Client: How does a binder cover a sheet where greasy side chains lie among charged and polar ones that are costly to take out of water? That is the problem on the medium/long-chain acyl-CoA thioesterase YigI from Burkholderiales.

The target sequence: MANTPVSHAEPLDDAVAAKIRASFDKQGVMMHWDAQISHLADGHCEISLPFSDKVNQQHGYFHGGVIGAIADSAGGYAGYTRISPDQELVTAEYKLNILAPGKGDTLVGRGQVVKAGRTLIVATAELFVIDGGKWTLCAMMQQTLFVLAANPSASASPTSR

The starting minibinder, 82 residues long: MHLKLIYVGVYGGDDEAMDRLVKAIKEDLKPASEEELEDLKEEIEEIISDLDKDDPEFEAHIIRFLSKLLAAVEELIEEIRS

Consultant: It has to match that mixture position by position. Every structure and outcome I describe is a computed view of the interface, not a laboratory measurement. Each variant is compared with the template, meaning the best design so far.

Client: Does I6G damage binding to the target?

Consultant: It doesn't; predicted binding improves, and this becomes the template. Neither Ile6 nor Gly6, in the binder's first helix, makes lasting contact with the target, so the contacts don't explain the gain.

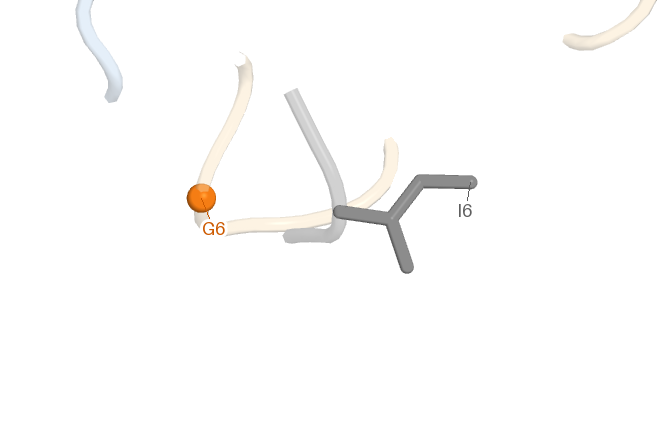
I6G, with the old binder laid onto the new pose: old side chain gray, new orange, and target residues blue in close-ups, though none is near enough here. Each close-up shows one of several predicted models, with close polar atoms joined by dashes; only those that persist from model to model count as bonds in the text.

Client: Is binding lower or higher after F65Y?

Consultant: Lower, by prediction, so Phe65 stays. Either ring, on helix 4, lies against target Glu93 and Thr144. With tyrosine the pose moves: binder Phe58 reaches target Gln142, but binder Asp54 loses its salt bridge to target Lys115. The added hydroxyl may be hard to accommodate.

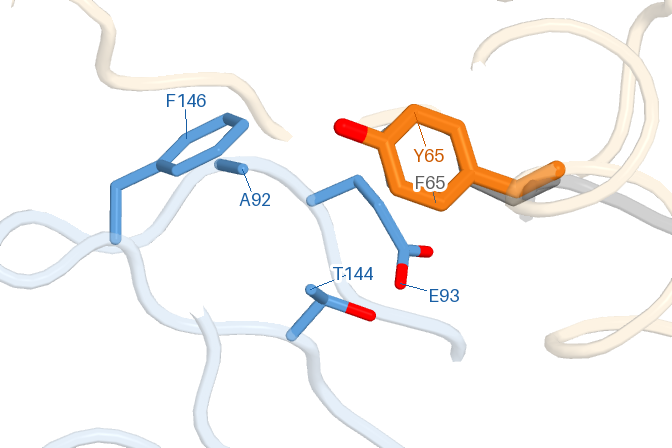
F65Y beside target Ala92, Glu93, Thr144 and Phe146.

Client: Does I44R/I47L improve on the template?

Consultant: No, predicted binding declines sharply, and both changes are dropped. On helix 3, Ile44 touches target Leu120, while Ile47 touches target Lys115 and Leu120. The variant has no reliable placement, so its contacts are unknown. Arginine may put charge into a nonpolar patch, or leucine may fit poorly; the pair can't separate these.

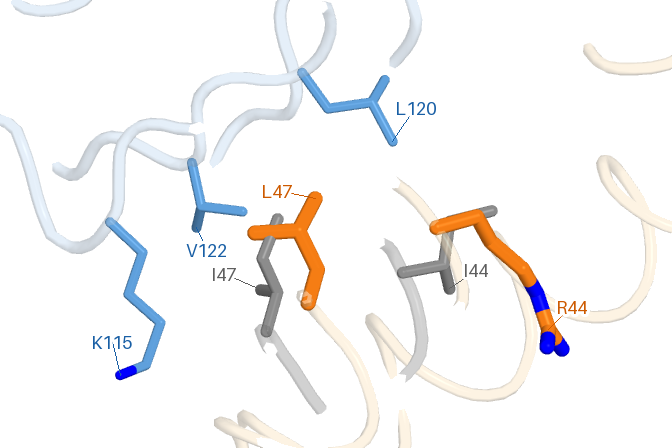
I44R/I47L with target Lys115, Leu120 and Val122.

Client: Is F65D a favourable change?

Consultant: No, it is predicted to be strongly unfavourable, and the template stands. The ring that covers target Glu93 and Thr144 is gone, and no dependable pose emerges. Aspartate probably gives up packing while bringing negative charge near Glu93.

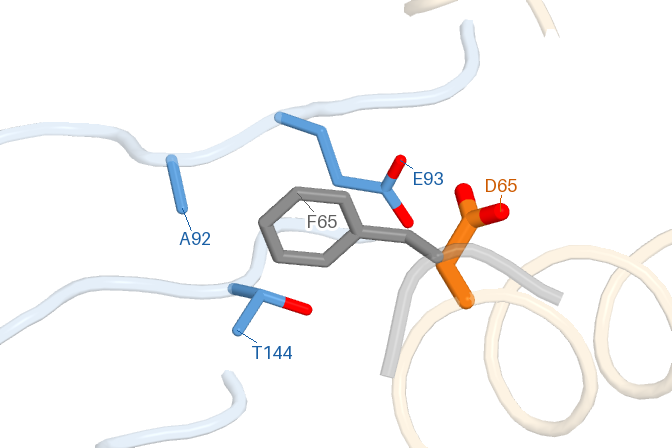
F65D near target Ala92, Glu93 and Thr144.

Client: Is E59F expected to enhance or reduce affinity?

Consultant: It is expected to enhance it, and joins the template. Glu59 on helix 4 only grazes target Val114 and Gln142, whereas Phe59 settles against target Val114 and Thr124. Binder Leu51 also meets target Val122, although the bridge from binder Asp54 to target Lys115 disappears. The methyl groups of valine and threonine likely suit a ring better than a carboxylate.

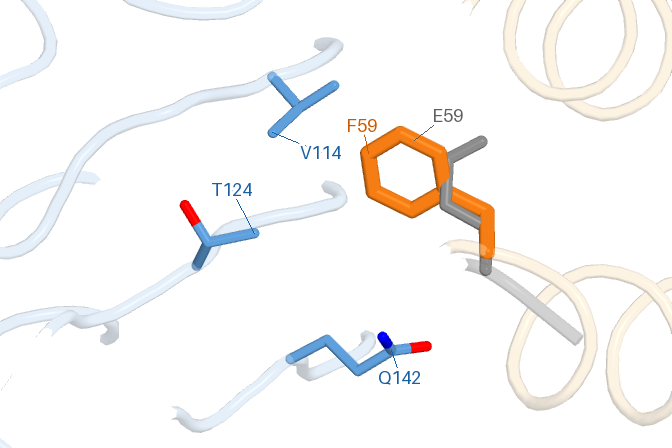
E59F with target Val114, Thr124 and Gln142.

Client: Is binding preserved in the L21F variant?

Consultant: No, modelled binding is reduced, so Leu21 remains. This helix 2 leucine rests on target Glu93; phenylalanine meets target Ala92 instead, and binder Asp50 stops leaning on target Lys115. The larger, stiffer side chain may not fit the same space.

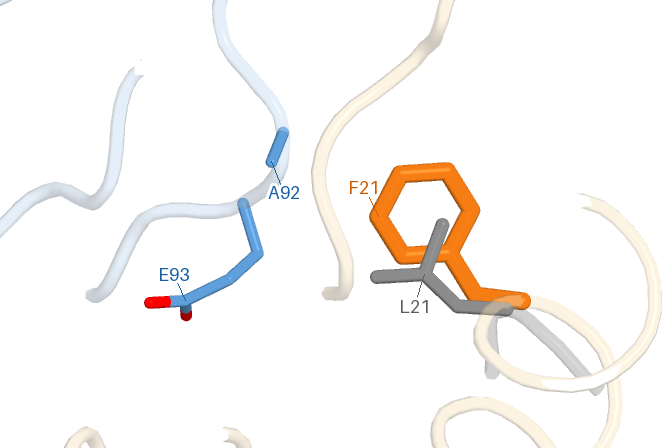
L21F beside target Ala92 and Glu93.

Client: Does D39Y/L51M damage binding?

Consultant: It does; predicted binding suffers, and neither helix 3 change is kept. Tyr39 touches target Arg118 but cannot replace Asp39's salt bridge to it. Met51, like leucine, contacts target Val122. Binder Leu3 and Phe58 also lose touch with target Leu148 and Thr124, respectively. The lost charge pair is a plausible cause, but methionine may contribute.

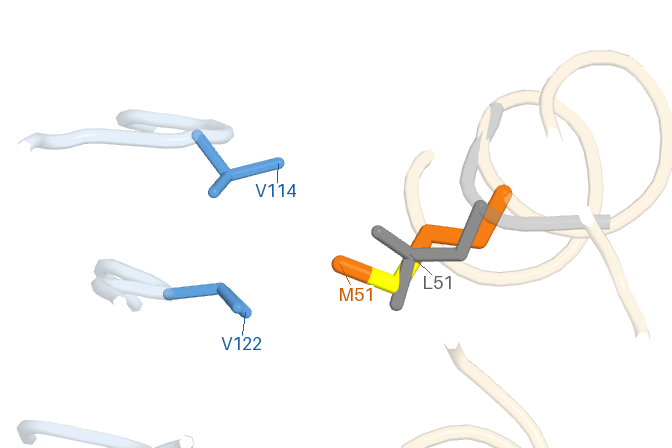
The L51M change with target Val114 and Val122.

Client: Is binding lower or higher after L40I/L66V?

Consultant: Lower in the prediction, so both leucines stay. Leu40 on helix 3 sits against target Thr119 and Leu120, while Ile40 merely brushes Thr119. On helix 4, Val66 loses Leu66's faint contact with target Leu120 and Thr144. Both replacements branch nearer the backbone and may lack reach, though their separate costs are unknown.

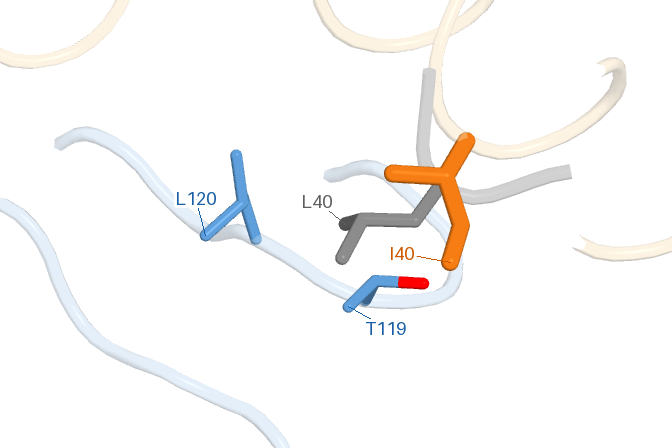
The L40I change with target Thr119 and Leu120.

Client: Compared with the template, does I62T improve binding?

Consultant: Yes, computed binding improves, and Thr62 is carried forward. Ile62 on helix 4 contacts target Val122, Gln142 and Gln143. Threonine keeps the Val122 contact and hydrogen-bonds to Gln142 through both side chain and backbone. Its methyl and hydroxyl seem to match a spot that is part greasy, part polar.

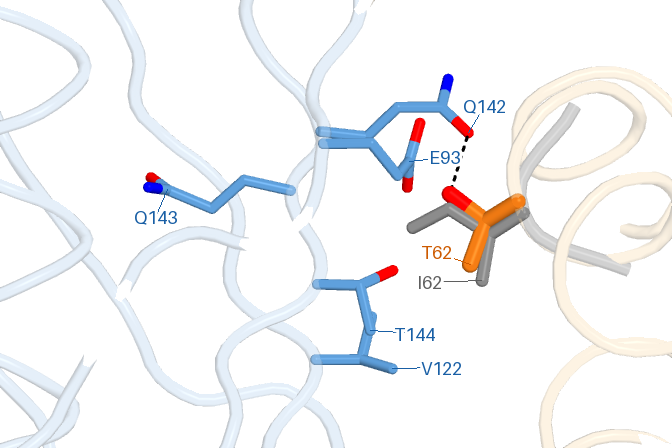
I62T among target Glu93, Val122, Gln142, Gln143 and Thr144.

Client: Is V8N/D50L favourable for binding?

Consultant: Yes, it is predicted to be favourable, and both changes enter the template. On helix 1, Asn8 gives up Val8's glancing contact with target Ala92 and Glu93. On helix 3, Leu50 still lies against target Lys115, without Asp50's salt bridge. The binder repositions, and its Phe58 gains contact with target Gln142. Leucine may suit lysine's hydrocarbon stem, but neither change can take sole credit.

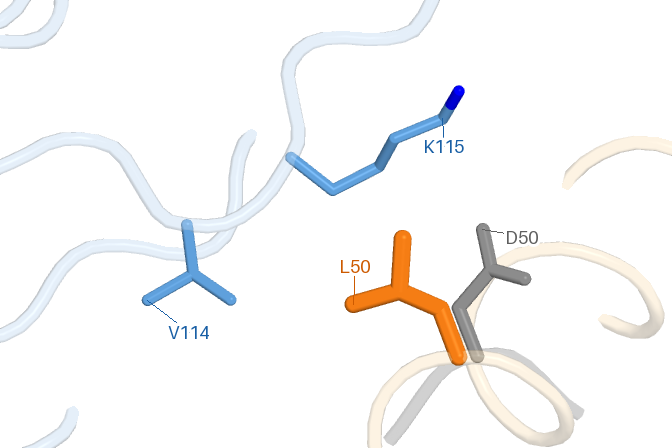
The D50L change with target Val114 and Lys115.

Client: Should L51M/D55R enhance affinity or reduce it?

Consultant: It is expected to reduce it, so the template holds. Leu51 only skims target Val114 and Val122; Met51 engages Val122 more fully, and binder Ile47 reaches it too. Binder loop position 55 has no persistent contact either way. The pose moves, parting binder Phe58's packing from target Gln142, which may outweigh the gains. Met51 is again paired with another change, so its own effect is unclear.

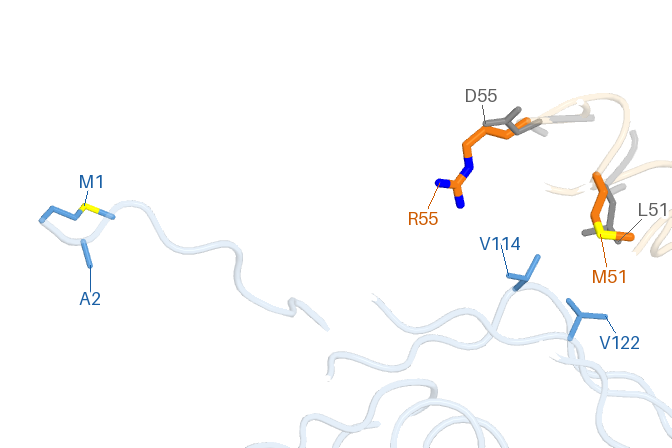
L51M/D55R with target Met1, Ala2, Val114 and Val122.

Client: Does T62V preserve binding?

Consultant: No, predicted binding is reduced, and Thr62 stays. Valine touches target Val122 and Gln142 and keeps the backbone hydrogen bond, but loses the side-chain bond to Gln142. Binder Phe58 and Phe59 also stop resting on Gln142, while binder Val10 meets target Glu93. Since valine has nearly threonine's shape, the hydroxyl probably matters.

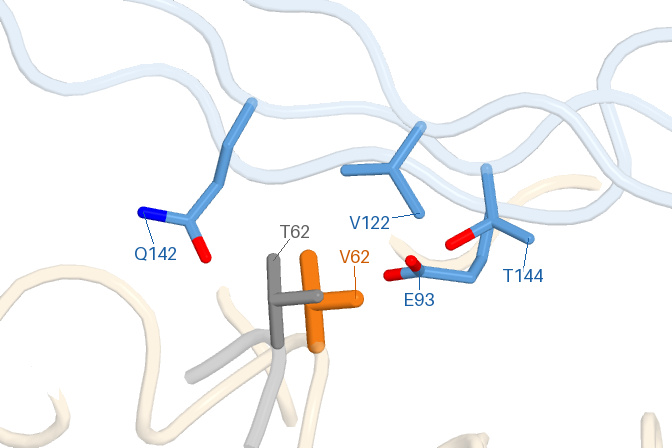
T62V among target Glu93, Val122, Gln142 and Thr144.

Client: Does T62S damage binding?

Consultant: It does; modelled binding suffers, so threonine is retained. Serine keeps both kinds of hydrogen bond to target Gln142 but loses target Val122. In the altered pose, binder Leu5 and Tyr7 reach target Val90 and Phe146, respectively, while binder Asp39 loses its bridge to target Arg118. Taken with isoleucine and valine, this suggests the position wants hydroxyl and methyl together.

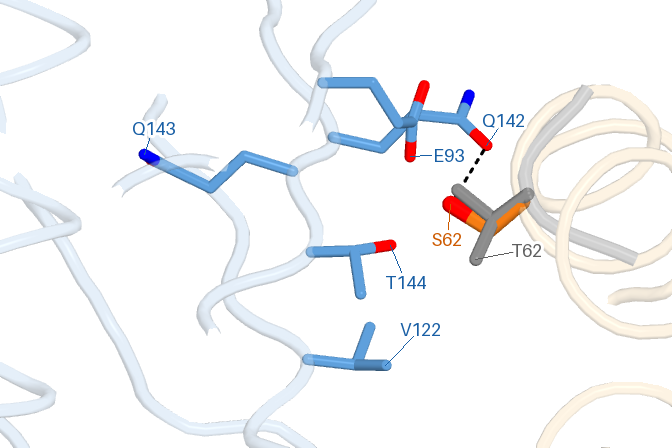
T62S among target Glu93, Val122, Gln142, Gln143 and Thr144.

Client: Is binding lower or higher after Y11L?

Consultant: Neither; it is predicted to be essentially the same, and the template keeps Tyr11. Neither residue in this binder loop holds a contact with the target, which may explain the tolerance.

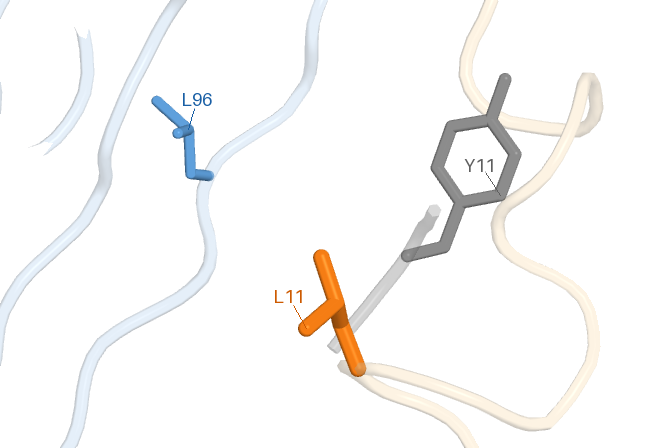
Y11L near target Leu96, with the old binder laid onto the new pose.

Client: Does L3F/F58K improve on the template?

Consultant: No, computed binding declines, and both changes are left out. Binder loop position 3 has no settled contact before or after. On helix 4, Phe58 nestles against target Met1, Met140 and Gln142; Lys58 retains only the backbone hydrogen bond to Gln142. Binder Leu69 gains contact with target Phe146. Losing a ring beside the methionines seems the likelier cause, though it isn't isolated.

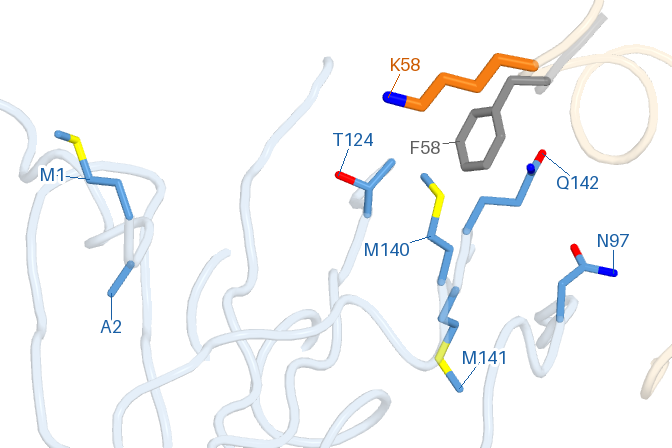
The F58K change with target residues including Met1, Thr124, Met140 and Gln142.

Client: Which design is best overall?

Consultant: The one carrying I6G/V8N/D50L/E59F/I62T. Its predicted binding is far better than the start's, and its interface is modelled with confidence.

Its sequence: MHLKLGYNGVYGGDDEAMDRLVKAIKEDLKPASEEELEDLKEEIEEIISLLDKDDPEFFAHTIRFLSKLLAAVEELIEEIRS

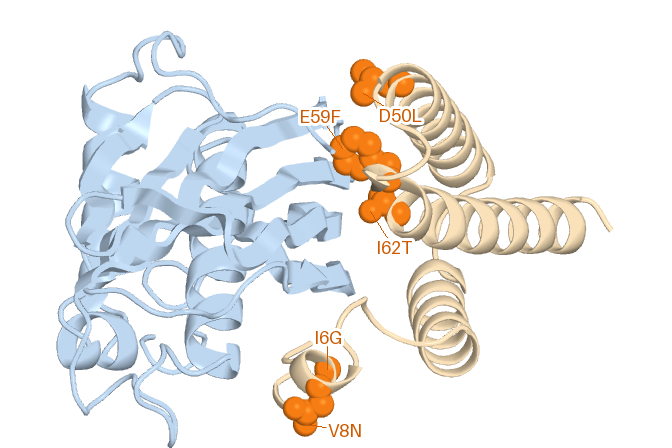
The whole final complex, target pale blue and binder pale orange, with side chains that differ from the start as orange spheres.

Client: So what does this target want from a binder?

Consultant: The predictions favour an interface carried by helices 3 and 4. On helix 4, they favour phenylalanine at 59 over target Val114 and Thr124, at 65 over target Glu93 and Thr144, and probably at 58 beside target Met140. Position 62 does best with threonine, which serves both target Val122 and Gln142.

On helix 3, the favoured design sets aliphatic Leu40, Ile44, Ile47 and Leu50 around target Leu120 and Lys115, and pairs Asp39 with target Arg118, although that evidence comes from double changes. Binder Glu43 hydrogen-bonds to the backbone of target Arg118 through Leu120, binder Glu46 pairs with target Lys115, and binder His61 bonds to target Glu93; no variant tests these.

The predictions argue against tyrosine or aspartate at binder position 65, phenylalanine at 21, and removing either the methyl or the hydroxyl at 62. They also caution against disturbing the isoleucines at 44 and 47 together.